# Reading an antibody interface on a UPF0175 family protein

The target, a UPF0175 family protein: MRTIDVPSDVYDSIPVPEDEREDVLRRELAVSLYREGMLSFGTARELADLSRKEFHQLLGDRNVERHYTTEELADDLEYGQR

The starting antibody Fv: VH: QVQLQESGPGLVKPSETLSLTCTVSGFSVSSDSWHWVRQAPGKGLEWLGVIDKSGETTYNTPFTSRLTISVDTSKNQFSLKLSSVTAADTAVYYCARDFSYIIRHWGQGTLVTVSS VL: EIVLTQSPDFQSVTPKEKVTITCRASQSVEDLLHWYQQKPDQSPKLLIKHISKLMSGIPSRFSGSGSGTDFTLTINSLEAEDAATYYCQQTYSDPWTFGQGTKLEIK

A model of the two together, with the target as the first chain:
């Protein structure tokens, strides 16, 4: 397991309830790394701590286009994504 | 730090409109999706509906003709109106906040009794 | 509409015993099945999300398992404070639905 340090004053400035800040950071990082092609759909979803359907919905909400690898296409067909 | 508080009349006459307001503290009402759930005395939880960030609503099937959920961003509130009530609508009404596609925060609940 | 059927409706339990509550969905909800606890005169509290992911602050005696249509909430060593009604909930499709509830009482 790996961690990253976030300076306390930066963490405390995030404009969401404290009990949601870690989840928000994970989701934003996951979306960013997926958008940049650095993580697959499955790995980015795991980082975000979301179900397959929820992560697909999050990408849609953020206007992030799916990267259609063979694995990602199979995942879409299995769950009937949009 | 997120707090939800229901308010409104505790007694409503049959055939009238039940009207409740949920006041949101610690977070902006425009940032998330907001739910209403009710529980008749001694019974289980019943999902009534949701209003999303874009203002779109989805209502549980039995309520589509009677239920209106709305948001007032200037007061940081969202509201429920249920028309044409009967004794079957007597329940504790909860407002609830949706975070990451799951209800995370619930109000304290308010009992509304429908009686003449 | 996806119907969730819990079993049992009611159970009277001796402290320290293992309790198992089941929830069956009328069709697959994948992993979008969650468990709530509601103590008398209180609002519901989320215990477990996505079948088995324990929420922060929830005692480790609570666990969840299952897949697709059949799900289980387990309390491995019941404590008196666990006397409550337990609900499963699905968020797979609209309308969101709850099971009818399982009431646990202490003998």
């Amino acid at each position: 397991m790996r961690t990253i340090d976030v300076p306390s004053d930066v963490y405390d400035s995030i404009p969401v309830p404290e009990d949601e800040r870690e989840d928000v950071l994970r989701r934003e990082l996951a979306v960013s790394l997926y958008r940049e092609g650095m993580l697959s759909f499955g790995t980015a979803r795991e980082l975000a701590d979301l179900s397959r359907k929820e992560f697909h919905q999050l990408l849609g909400d953020r206007n992030v286009e799916r990267h259609y690898t063979t694995e990602e296409l199979a995942d879409d067909l299995e769950y009937g994504q949009r | 730090q997120v707090q939800l508080q229901e308010s409104g009349p505790g007694l409503v006459k049959p055939s009238e409109t039940l009207s409740l307001t949920c006041t949101v503290s610690g977070f902006s009402v425009s940032s998330d999706s907001w739910h209403w759930v009710r529980q008749a005395p001694g019974k289980g939880l019943e999902w009534l509906g949701v209003i999303d960030k874009s203002g779109e609503t989805t209502y549980n099937t039995p309520f589509t003709s009677r239920l209106t959920i709305s948001v007032d961003t200037s007061k940081n509130q969202f509201s429920l109106k249920l028309s044409s009530v009967t004794a079957a609508d007597t329940a504790v009404y909860y407002c609830a906040r949706d975070f990451s596609y799951i209800i995370r925060h619930w109000g304290q609940g308010t009992l509304v009794t429908v009686s003449s | 509409e996806i119907v969730l059927t819990q079993s049992p409706d009611f159970q009277s339990v001796t402290p320290k015993e293992k309790v198992t509550i089941t929830c069956r969905a009328s069709q697959s909800v994948e992993d979008l099945l969650h468990w709530y606890q509601q103590k008398p005169d209180q609002s519901p509290k989320l215990l477990i999300k996505h079948i088995s992911k324990l929420m922060s602050g929830i005692p480790s005696r609570f666990s969840g398992s299952g897949s697709g249509t059949d799900f289980t909430l387990t309390i491995n060593s019941l404590e008196a404070e666990d006397a409550a009604t337990y609900y499963c909930q699905q968020t797979y499709s609209d309308p969101w639905t709850f099971g009818q509830g399982t009431k646990l009482e202490i003998k």

The site is mostly helical and rich in charge. Heavy-chain CDR-H3 meets the target's acidic Asp19, Glu20 and Asp23, nearby Val24 and Arg27, and a second stretch from Glu54 to Asp61. The light chain covers target Asp49 to Glu54. Residues are numbered sequentially along each chain.

All structures and outcomes here are computed predictions, not measurements. Each mutant is compared with its parent, the best design so far.

## 1. What does light-chain S93D do in CDR-L3?

Result: Predicted affinity is about the same, so the parent stays. Light-chain Ser93 only grazes target Lys53, and aspartate finds no stable contact despite its complementary charge.

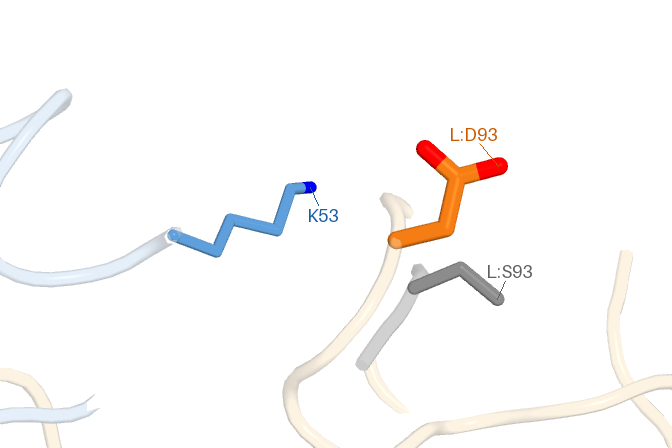
Light-chain S93D beside target Lys53, with the old side chain gray, the new one orange and the target blue. Throughout, dashed lines are the polar contacts of just the one model drawn; a bond that most other predictions lack is treated as absent in the text.

## 2. What about light-chain Y92D next door?

Result: Predicted affinity barely moves, and the mutation is not kept. Aspartate preserves the backbone hydrogen bond to target Lys53 and replaces tyrosine's packing against it with a salt bridge, apparently an even trade.

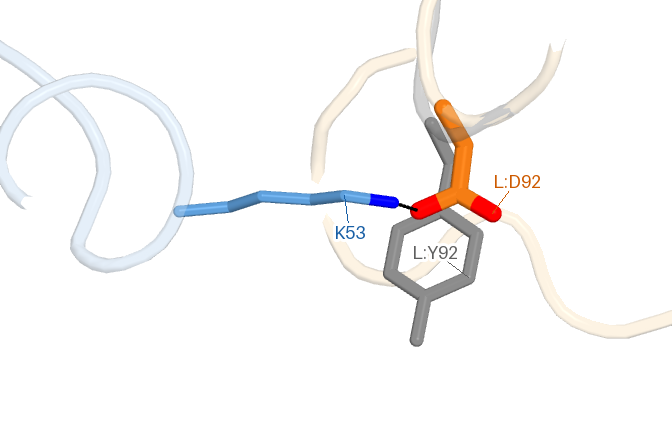
Light-chain Y92D beside target Lys53.

## 3. How do heavy-chain S100N and R104N fare together?

Result: The mutant is predicted to bind more weakly and is dropped. In the parent's CDR-H3, Ser100 hydrogen-bonds to target Arg27, while Arg104 forms salt bridges with target Asp19 and Asp23. Removing that positive charge could be costly, but the mutant cannot be placed reliably, and this pair alone cannot separate the mutations.

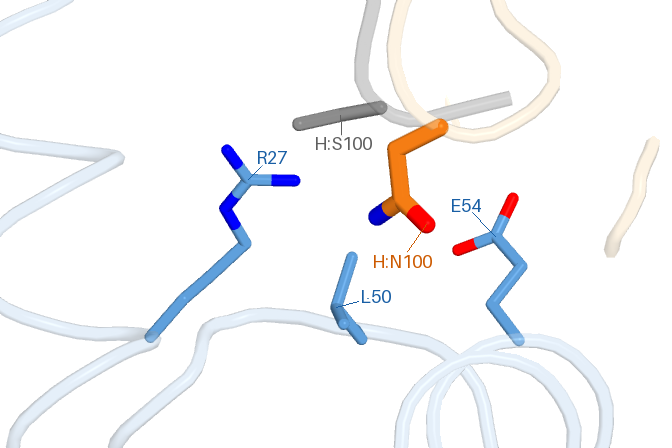
Heavy-chain S100N, overlaid on the parent's pose, with target Arg27, Leu50 and Glu54.

## 4. What does heavy-chain S100N do alone?

Result: Predicted affinity rises sharply, and this mutant becomes the parent. Asparagine keeps the hydrogen bond to target Arg27 and also packs against target Leu50. Its longer, still polar side chain seems to fit this spot better than serine. The comparison also points to R104N as the liability in mutant 3.

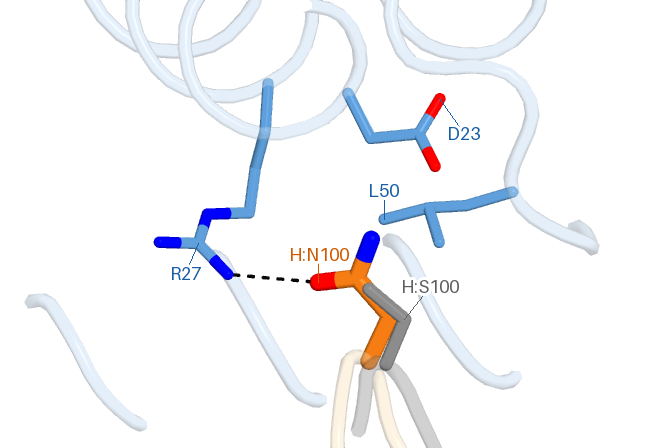
Heavy-chain S100N with target Asp23, Arg27 and Leu50.

## 5. What follows from heavy-chain W34L and D52T?

Result: The mutant is predicted to bind more tightly, and both mutations are carried forward. Neither position, in CDR-H1 and CDR-H2 respectively, holds a target contact before or after, and heavy-chain Phe27 loses its packing against target Val16. The contacts do not explain the gain, and neither mutation can be credited alone.

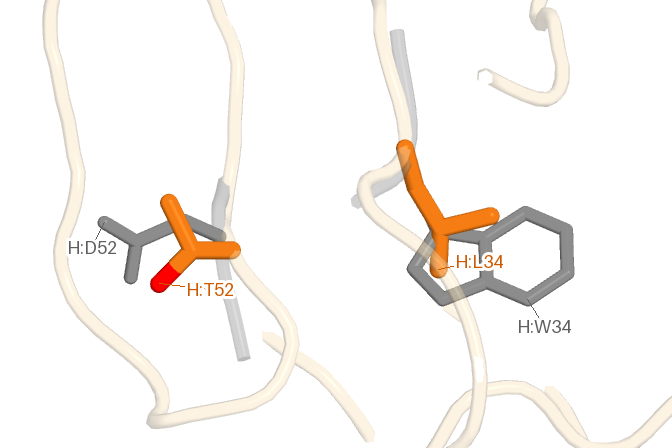
Heavy-chain W34L and D52T, with no target residue close enough to draw.

## 6. How does heavy-chain F99V pair with light-chain L32M?

Result: Predicted affinity falls steeply, so the parent stays. Heavy-chain Phe99 in CDR-H3 lies against target Glu20, Asp23 and Val24, and light-chain Leu32 in CDR-L1 against target Ser51, Lys53 and Glu54. Either patch could suffer from a change of shape, but there is no dependable model of the mutant complex to tell us which.

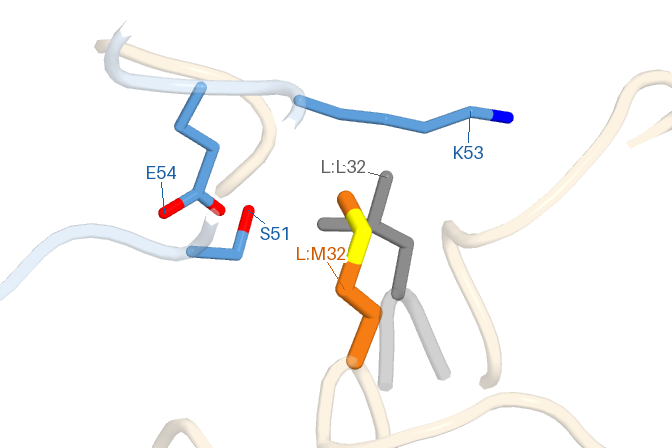
Light-chain L32M with target Ser51, Lys53 and Glu54.

## 7. What does a larger ring, heavy-chain F99W, do?

Result: Predicted binding is far weaker, and the mutation is discarded. Tryptophan still packs against target Glu20, Asp23 and Val24 and adds a hydrogen bond to Glu20. Heavy-chain Lys53 also ceases to sit near the like-charged target Arg62. These seemingly helpful changes leave the loss unexplained, though the bulkier ring may fit less comfortably.

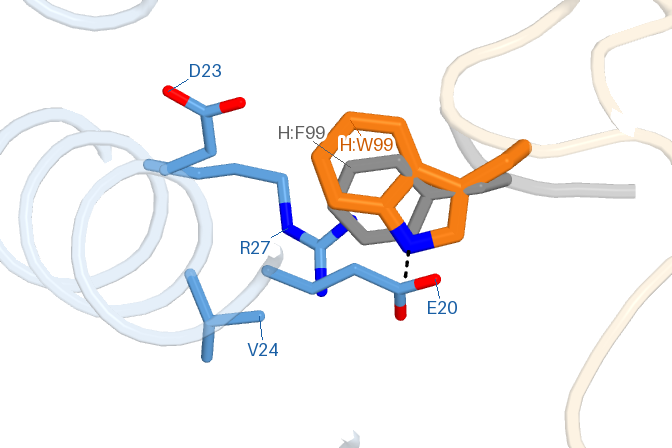
Heavy-chain F99W with target Glu20, Asp23, Val24 and Arg27.

## 8. What happens with heavy-chain Y101L and light-chain E30Q?

Result: Predicted affinity falls a long way, and neither mutation is kept. Heavy-chain Tyr101 in CDR-H3 rests on target Glu54, Gln57 and Leu58, hydrogen-bonding to Asp61 and the Leu58 backbone. Light-chain Glu30 in CDR-L1 packs against and hydrogen-bonds to target Tyr79. The mutant's position is uncertain, and either change could be responsible.

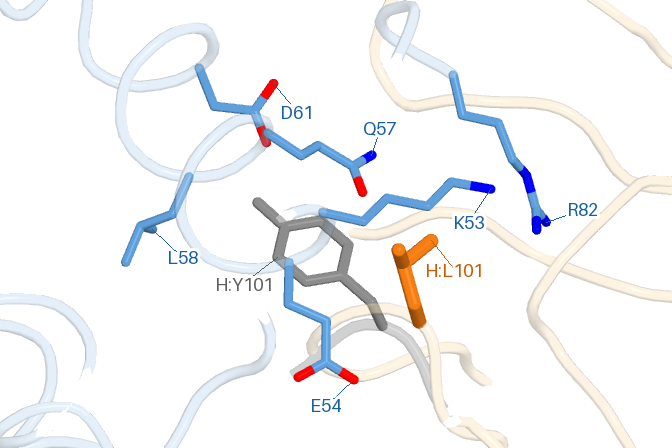
Heavy-chain Y101L with target residues including Glu54, Gln57, Leu58 and Asp61.

## 9. How does light-chain Y92I compare?

Result: Predicted affinity holds level, and the parent stays. Isoleucine packs against target Lys53, as tyrosine does. Together with the earlier aspartate, this suggests the position has no particular need for a ring.

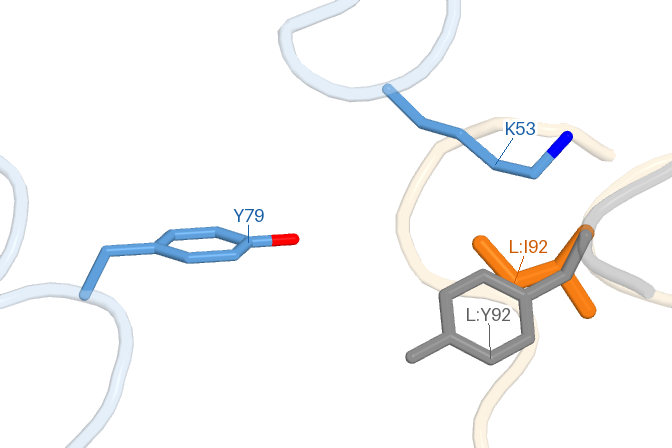
Light-chain Y92I with target Lys53 and Tyr79.

## 10. What does a branched side chain, heavy-chain F99I, do?

Result: The mutant is predicted to bind much more weakly and is dropped. Isoleucine touches target Glu20 but loses Asp23 and Val24, and heavy-chain Arg104 loses its salt bridge to target Asp19. Given the tryptophan result, phenylalanine's size and flat shape probably matter more than hydrophobicity alone.

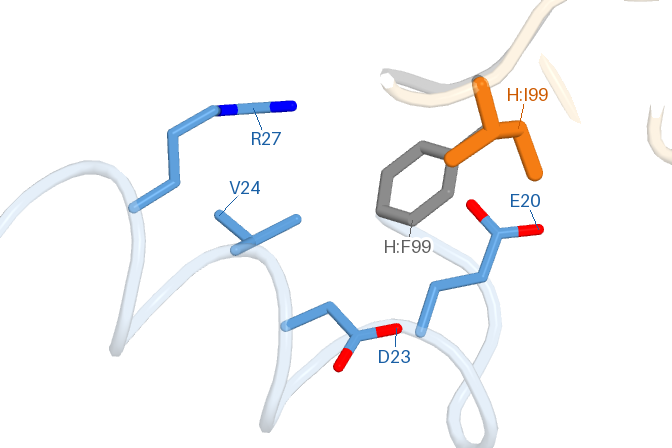
Heavy-chain F99I with target Glu20, Asp23, Val24 and Arg27.

## 11. What is the effect of light-chain E30V?

Result: Predicted affinity falls, so glutamate stays. Valine gives up both the hydrogen bond and the packing with target Tyr79. Its side chain cannot hydrogen-bond and is probably too short to reach.

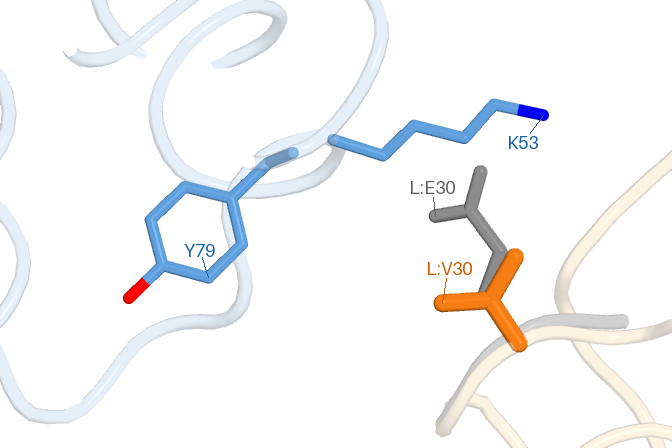
Light-chain E30V with target Lys53 and Tyr79.

## 12. What do heavy-chain G26S and V50K do together?

Result: Predicted affinity is essentially unchanged, and the parent stays. In CDR-H1, serine loses glycine's glancing contact with target Pro17, while position 50 in CDR-H2 has no stable target contact either way.

Elsewhere, heavy-chain Arg104 gains a salt bridge to target Asp23 and a hydrogen bond to the Asp19 backbone. Heavy-chain His105 meets target Pro17, and heavy-chain Lys53 is no longer near target Arg62. The added contacts bring no net predicted benefit.

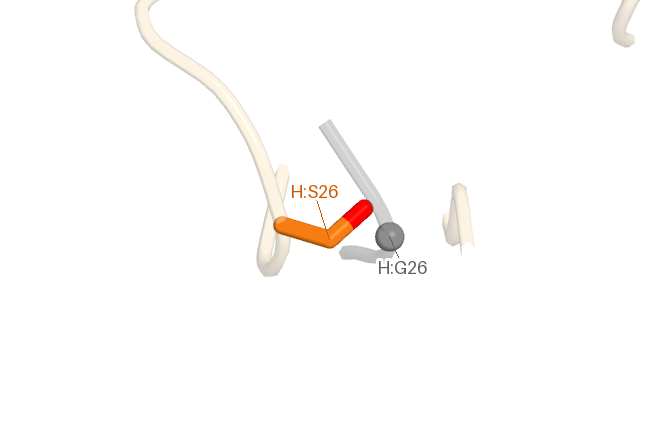
Heavy-chain G26S, with no target residue close enough to draw.

## 13. What comes of the heavy-chain reversions T52D and N100S?

Result: Predicted affinity falls sharply, and both are rejected. Serine retains the hydrogen bond to target Arg27 but loses the packing against Leu50, mirroring mutant 4. Heavy-chain position 52 still makes no lasting target contact, though a contribution from it cannot be excluded.

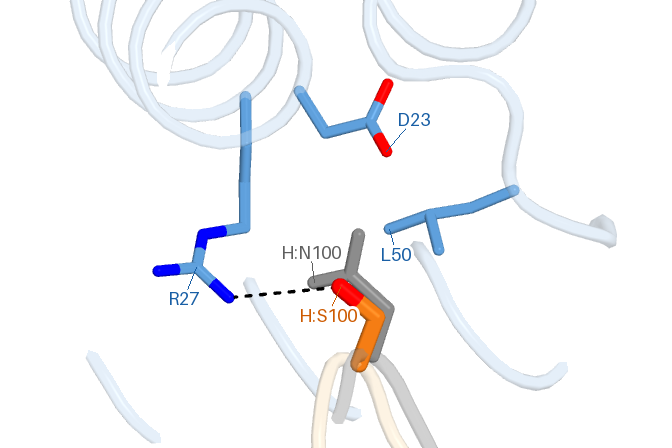
Heavy-chain N100S with target Asp23, Arg27 and Leu50.

## 14. How does heavy-chain V50D fare?

Result: Much weaker binding is predicted, so valine stays. Heavy-chain Val50 has no persistent target contact and the mutant cannot be placed reliably, so contacts offer no explanation. Lysine is tolerated here alongside G26S, which hints at a problem with aspartate's negative charge or shape rather than with charge in general.

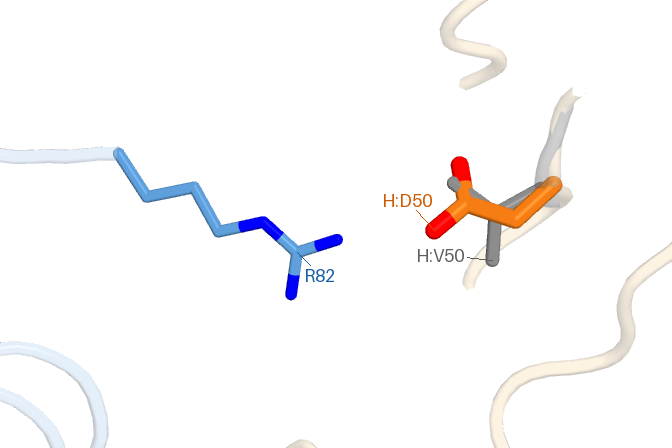
Heavy-chain V50D, overlaid on the parent's pose, with target Arg82.

## 15. What does a nonpolar side chain, heavy-chain N100I, do?

Result: Predicted affinity falls heavily, and the parent stays. Isoleucine packs against target Asp23, giving up both the Arg27 hydrogen bond and the Leu50 contact. Those losses appear to outweigh any relief from heavy-chain Lys53 no longer lying near target Arg62.

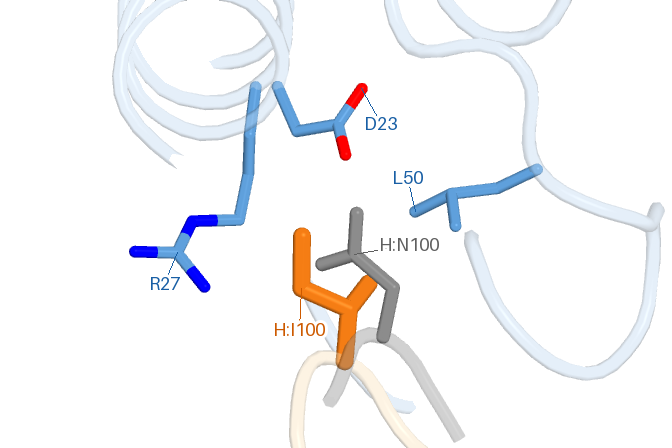
Heavy-chain N100I with target Asp23, Arg27 and Leu50.

## 16. And an aromatic one, heavy-chain N100Y?

Result: The mutant is predicted to bind more weakly and is not kept. Tyrosine packs against target Arg27 and Leu58 in place of asparagine's contacts, and light-chain Lys49 now lies near the like-charged Arg27. The ring's packing may partly compensate, which would explain a smaller loss than with isoleucine.

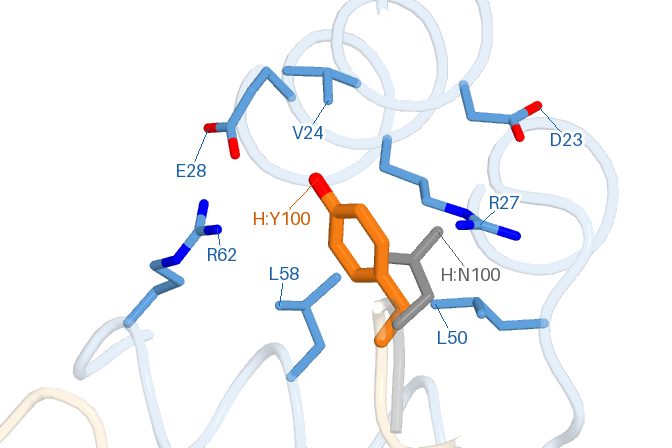
Heavy-chain N100Y with target residues including Arg27, Leu50 and Leu58.

## 17. What does heavy-chain Y101L do alone?

Result: Predicted affinity falls steeply, so tyrosine stays. Leucine lacks the ring that spans target Glu54, Gln57 and Leu58, and has no hydroxyl for hydrogen bonding. That is a likely cause, although the mutant's pose is unresolved. Y101L is enough to produce a loss like that of mutant 8, leaving the effect of light-chain E30Q unknown.

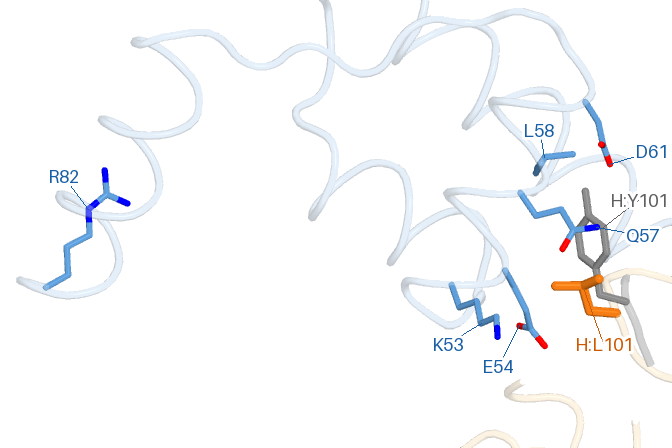
Heavy-chain Y101L with target residues including Glu54, Gln57, Leu58 and Asp61.

## 18. How does heavy-chain R104K compare?

Result: Predicted affinity is much the same, and the parent stays. Lysine keeps the salt bridge to target Asp19 and adds a salt bridge and packing with Glu20. Set against R104N, this suggests that positive charge matters more than which residue supplies it.

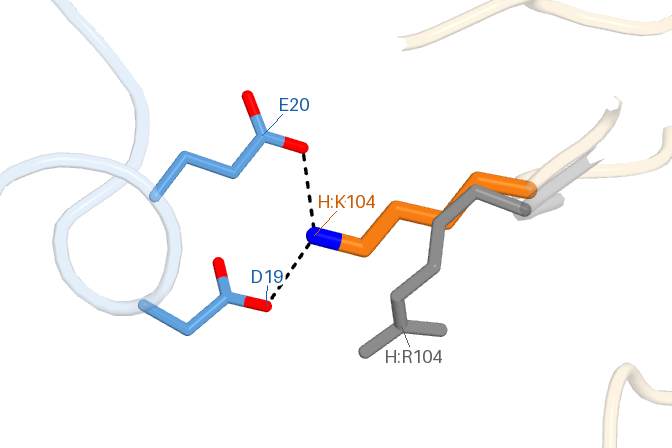
Heavy-chain R104K with target Asp19 and Glu20.

## What this target wants from a binder

The best design is mutant 5, carrying heavy-chain W34L, D52T and S100N. It is predicted to bind far more tightly than the starting antibody, with moderate confidence in the modelled interface.

Its sequence: VH: QVQLQESGPGLVKPSETLSLTCTVSGFSVSSDSLHWVRQAPGKGLEWLGVITKSGETTYNTPFTSRLTISVDTSKNQFSLKLSSVTAADTAVYYCARDFNYIIRHWGQGTLVTVSS VL: EIVLTQSPDFQSVTPKEKVTITCRASQSVEDLLHWYQQKPDQSPKLLIKHISKLMSGIPSRFSGSGSGTDFTLTINSLEAEDAATYYCQQTYSDPWTFGQGTKLEIK

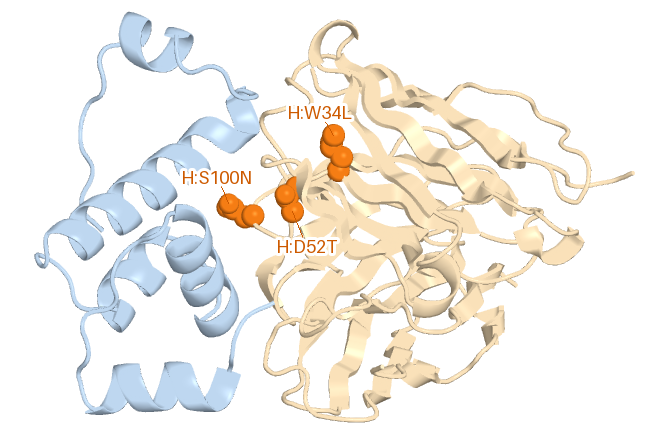
The final complex, with the target pale blue, the antibody pale orange and side chains that differ from the start as orange spheres.

The predictions favor an interface centered on heavy-chain CDR-H3. Position 99 prefers phenylalanine's flat ring against target Glu20, Asp23 and Val24. Position 100 does best with asparagine, which both hydrogen-bonds to target Arg27 and reaches Leu50. Position 101 favors tyrosine for packing and hydrogen bonding around target Leu58 and Asp61. A positive side chain at 104 suits target Asp19, beside the untested salt bridge from heavy-chain Arg97 to target Glu20.

Light-chain Glu30 is favored over valine against target Tyr79, whereas light-chain position 92 accepts tyrosine, aspartate or isoleucine. Heavy-chain Leu34 and Thr52 help as a pair, without stable target contacts.

The predictions argue against tryptophan or isoleucine at heavy-chain 99, serine or large hydrophobic residues at 100, leucine at 101, asparagine at 104 and aspartate at 50. They favor matching shape and polarity in CDR-H3 over simply adding contacts.